# Design review: a minibinder against a phage terminase large subunit protein

The target was a phage terminase large subunit C-terminal domain-containing protein from Bacillota.

Target sequence: MVYSLCKYAERQGRKDVHDPTAFVALAVDQNEKKIYIFDELYQKGLSNQKIYERLAEKGYEKSTIIADSAEPKSIDELKRLGLRRIRGCSKGRDSVMHGIQFIQNYKIIIHPKCIHFIEEINNYVYAKDREGNTLNKPIDEFNHLMDAMRYAMEVFMEKRKARAVPSLY

Starting binder sequence: MSPLDRLLAEAARFLRRSGPRGRRILREAARRRRERPRPSPPVVYFDPSTDEGGIEFLEFVWFLADQRAGRELSEEEFLALLRRA

All structures and binding effects described here were computed, and none was measured.

## The binder's helices and strand

Trial 1 applied R6Y/Q67R to the starting design, the first incumbent. In helix 1, binder R6 had formed a salt bridge with target D39 and hydrogen bonds to target Y60 and the K58 backbone. In helix 3, binder Q67 had hydrogen-bonded to the backbone of target M1. Predicted affinity went down, and the pair was dropped. The variant could not be placed reliably, so the loss of those polar contacts was only a plausible cause.

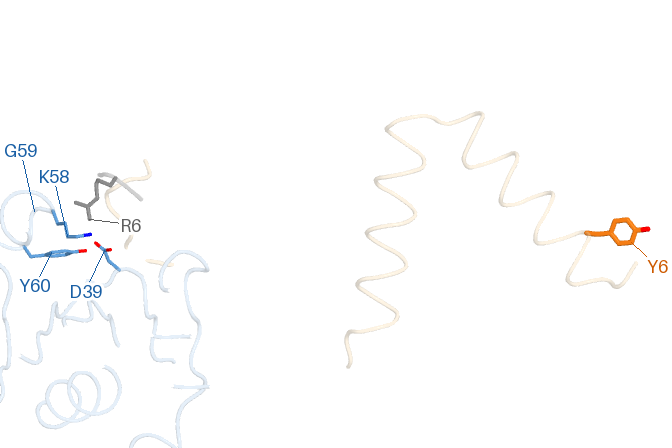
R6Y, with the variant laid onto the earlier pose, showing the old side chain in gray, the new in orange, and target D39, K58, G59 and Y60 in blue. In every panel, a dashed line is a polar contact in that particular model; some don't hold up in repeat predictions, and the text doesn't count them.

Trial 2 tested P42W/E56I. Binder P42, just before the strand, had shared a backbone hydrogen bond with target I108. Binder E56, in helix 3, had formed salt bridges with target K34 and K107 and rested on I109. The modelled interaction roughly matched that of the incumbent, which stayed. Both new residues only grazed the target, and three polar contacts elsewhere disappeared. The contacts did not explain why this cost so little.

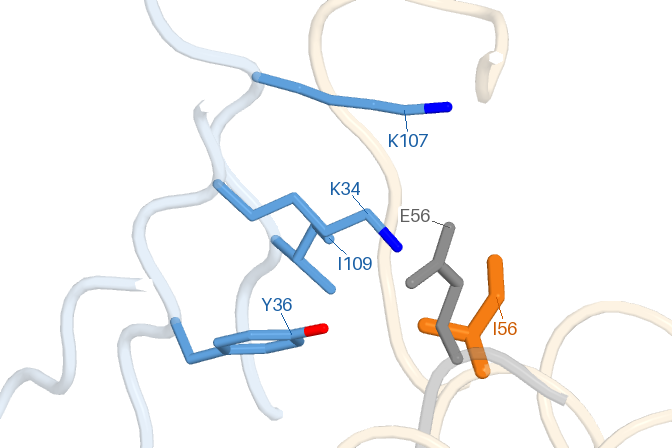
E56I beside target K34, Y36, K107 and I109.

Trial 3 made the strand mutation Y45I, where the tyrosine had lain against target I110 and I118. Predicted binding improved, and the variant became the incumbent. Binder I45 touched target P112 and I118, while binder V43 gained target I121. A smaller, branched side chain probably let the strand settle better against this hydrophobic surface.

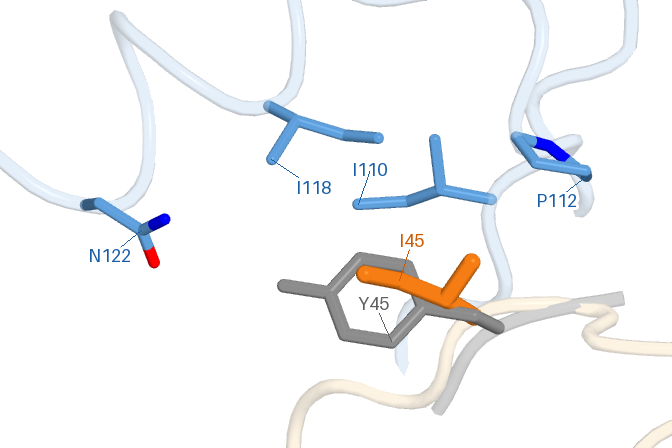
Y45I among target I110, P112, I118 and N122.

Trial 4 combined E56N/F63W in helix 3. Binder E56 had paired with target K34 and K107, and binder F63 had covered target V28, D29 and Y36. Compared with the incumbent, the variant showed a loss of computed affinity and was set aside. Binder N56 made no lasting contact, whereas W63 kept the old partners and added target A27 and a hydrogen bond to D29. Either the lost charge or the bulkier ring could have been responsible.

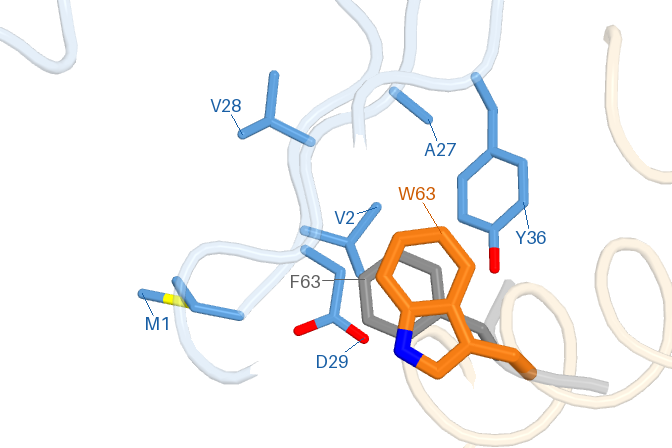
F63W with target M1, V2, A27, V28, D29 and Y36.

## The strand and the start of helix 1

Trial 5 introduced V43I/V44A. Binder V43 had touched target I121, while binder V44 had leaned on target K107 and made backbone hydrogen bonds with I108 and I110. Predicted affinity was greatly improved, and both mutations were carried forward. Binder I43 still met target I121, and binder A44 kept the backbone bonds without touching target K107. Isoleucine may have filled the hydrophobic space more fully, but neither mutation was tested alone.

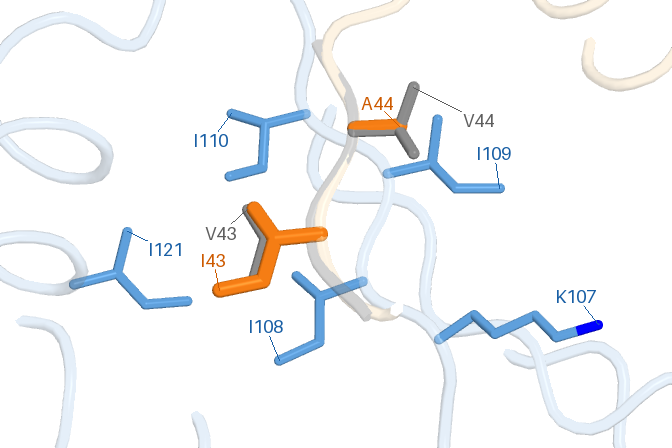
V43I/V44A along target K107, I108, I109, I110 and I121.

Trial 6 tested P3L/A44F. Binder P3 had sat against target G59 and Y60, and binder A44 had engaged target I108 and I110 through its backbone. The variant was predicted to stick far less well than the incumbent and was discarded. No dependable pose emerged. A phenyl ring may have crowded the paired strands, though replacing the proline could also have contributed.

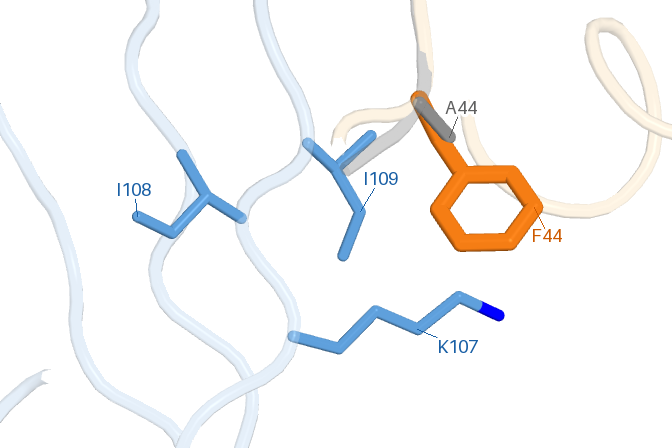
A44F next to target K107, I108 and I109.

Trial 7 applied P3V/I43V, changing the proline that lay on target G59 and Y60 and the isoleucine on target I121. Computed affinity fell, so the incumbent remained. Binder V3 reached target M1, F38 and Y60, binder V43 retained target I121, and binder R6 lost its salt bridge with target D39. A disturbed helix 1 or thinner packing at position 43 might have explained the decline.

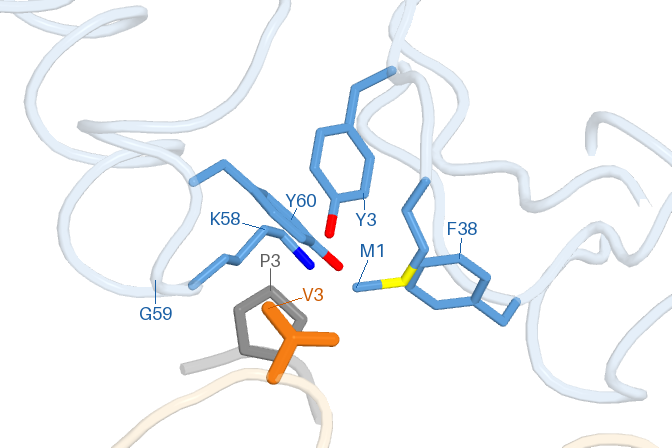
P3V with target M1, Y3, F38, K58, G59 and Y60.

## The loops flanking the strand

Trial 8 made P41K/F46M. Binder P41 had only brushed target K107. Binder F46 had contacted target Y36, F38, I109, I110 and H111, with a backbone hydrogen bond to I110. Carrying both mutations, the binder formed a far stronger predicted interaction and became the incumbent. Binder M46 kept all those contacts except target Y36, while binder K41 scarcely met target K107. Binder P39 gained contact with that lysine as binder S40 lost its hydrogen bond to it. Flexible methionine may have fitted better than a rigid ring, or removing proline may have relaxed the loop; the trial could not separate these effects.

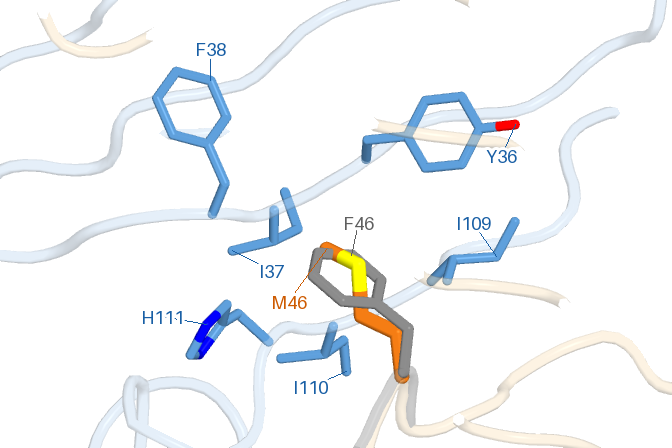
F46M against target Y36, I37, F38, I109, I110 and H111.

Trial 9 paired L7S/D47Y. Binder L7 had rested on target F38, and binder D47 on target P112. Predicted binding held about level, and neither mutation was kept. Binder S7 had no stable partner, and Y47 stayed on target P112. New contacts elsewhere, including binder F57 with target H111, may have offset the reduced packing on target F38.

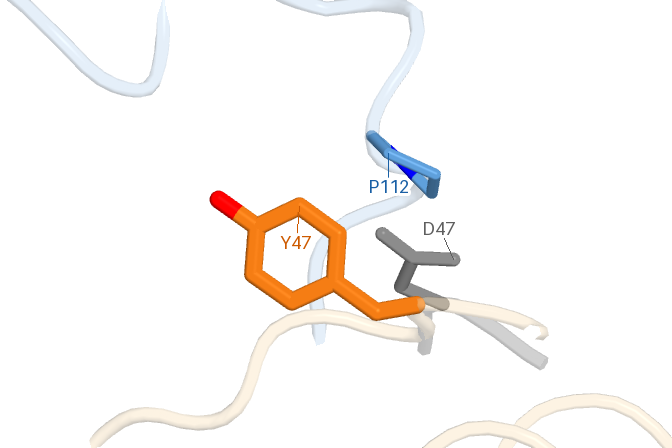
D47Y beside target P112.

## Helix 3 and the backbone pairing

Trial 10 tested E56D alone. The glutamate had formed a salt bridge with target K107 and lain against I109. Relative to the incumbent, the variant showed essentially no change in predicted affinity and was not adopted. The shorter aspartate still touched target I109 but lost the salt bridge, suggesting that this charge pair contributed little.

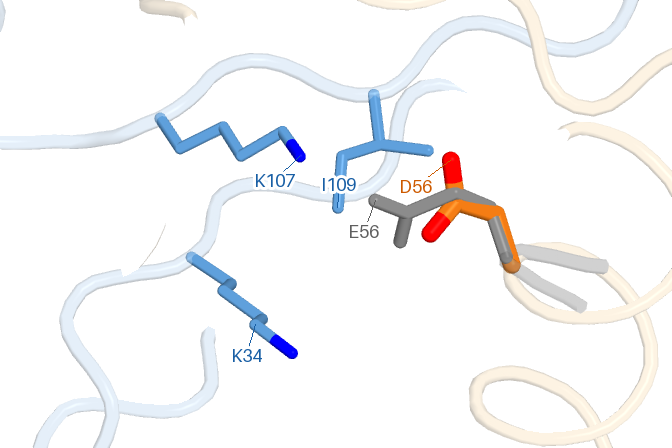
E56D near target K34, K107 and I109.

Trial 11 combined A44P/E56D. Binder A44 had hydrogen-bonded to the backbone of target I108 and I110, and binder E56 had contacted target K107 and I109. Modelled affinity was sharply reduced, and the variant was rejected. Binder P44 pressed on target K107 and I109 and kept the bond to I110, but binder positions 42 and 44 both lost their bonds to target I108. Since E56D alone had been neutral, proline was the likely cause: it lacks the backbone amide hydrogen that strand pairing uses.

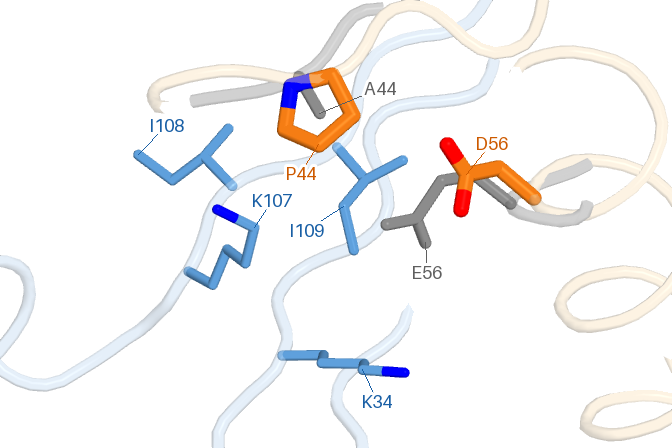
A44P/E56D with target K34, K107, I108 and I109.

Trial 12 made F57S in helix 3, where the phenylalanine had only skimmed target H111. The variant was expected to stick about as well as the incumbent, which was retained. Binder S57 made no persistent contact, consistent with a peripheral position that had little to lose.

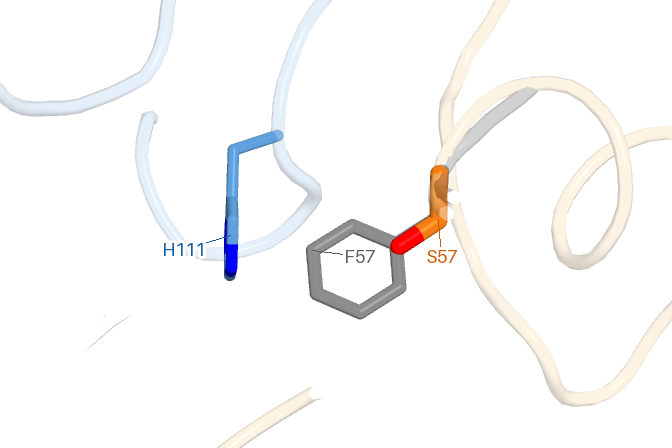
F57S near target H111.

## Around target K107

Trial 13 tested P42G at the loop residue whose backbone had bonded to target I108. Predicted affinity stayed flat, and proline was kept. Glycine preserved the hydrogen bond. Together with the tryptophan in trial 2, this suggested that the proline ring mattered little here.

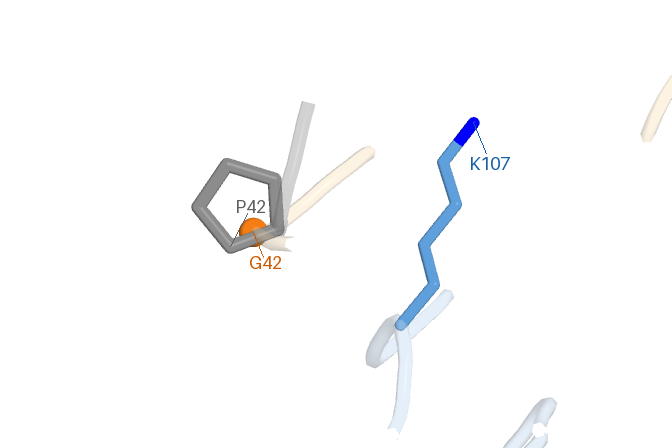
P42G beside target K107.

Trial 14 applied A44V/E56Y. Binder A44 had paired with the backbone of target I108 and I110, while binder E56 had bridged to target K107 and touched I109. The computed interaction was comparable to the incumbent's, so nothing changed. Binder V44 kept both backbone bonds and touched target K107, and binder Y56 hydrogen-bonded to that lysine while lying against it and target I109. Valine thus appeared acceptable at position 44, unless the tyrosine masked a cost.

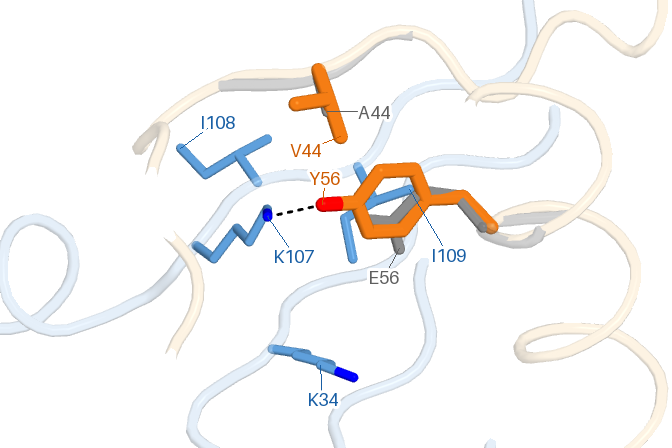
A44V/E56Y with target K34, K107, I108 and I109.

Trial 15 made P3M/K41W. Binder P3 had rested on target G59 and Y60, and binder K41 had made only glancing contact with target K107. Predicted binding worsened greatly, and the pair was dropped. Binder W41 hydrogen-bonded to the backbone of target I100 and lodged among residues including target I103, I108, I121, Y124 and M146. However, the pose shifted: binder M3 found no steady partner, and binder R6, L7 and E10 lost their packing on target K58, F38 and H111, respectively. Burying the tryptophan may have pulled helix 1 away, or P3M may have loosened it directly.

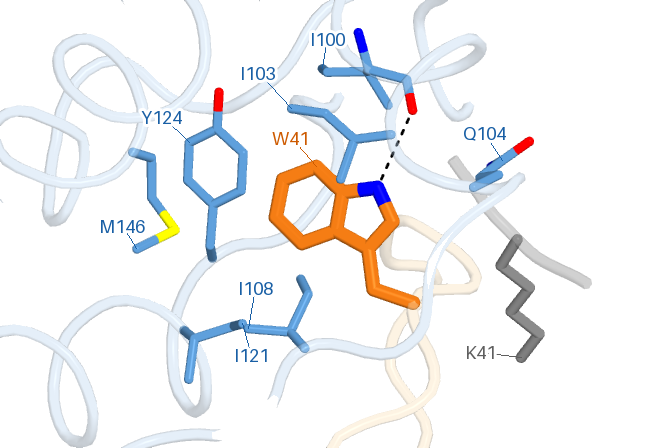
K41W, with the old binder laid onto the new pose, among target I100, I103, Q104, I108, I121, Y124 and M146.

## The whole interface

The best design was the incumbent from trial 8, carrying P41K/V43I/V44A/Y45I/F46M. It was predicted to bind far better than the start, with a confidently modelled interface.

Final binder sequence: MSPLDRLLAEAARFLRRSGPRGRRILREAARRRRERPRPSKPIAIMDPSTDEGGIEFLEFVWFLADQRAGRELSEEEFLALLRRA

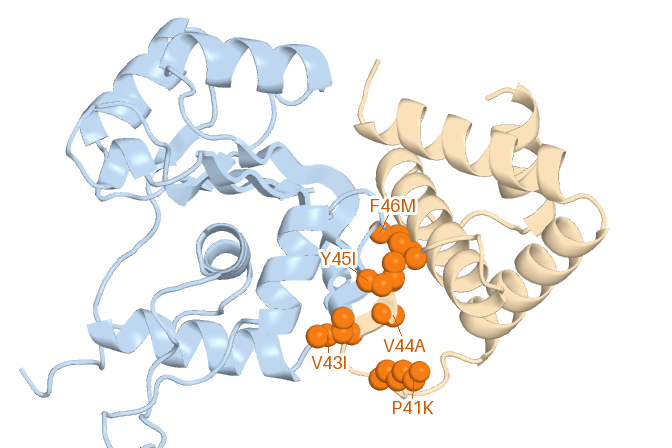
The final complex, with the target in pale blue, the binder in pale orange, and side chains that differ from the start as orange spheres.

The predictions favored a binder strand whose backbone paired with target I108 and I110 through positions 42, 44 and 46. The preferred side chains were isoleucine at 43 against target I121, a small residue at 44, and isoleucine at 45 against target I110, P112 and I118. Methionine at 46, against target F38 and I109 through H111, was favored jointly with lysine at 41.

The helices completed the modelled interface. Binder P3, R6 and E10 met target Y60, K58 and H111, respectively, while aromatic binder F60 and F63 covered the patch around target V28, Y36 and F38, though none of these binder residues was varied alone. Binder positions 42 and 57 tolerated change, and the salt bridge from position 56 appeared dispensable.

The predictions argued most clearly against proline at binder position 44. Phenylalanine at 44, tryptophan at 41 or 63, R6Y/Q67R and every replacement of P3 also warranted caution, although each was judged only in a double mutant. Overall, they favored intact strand pairing and a seated helix 1 over the extra contacts offered by bulky side chains.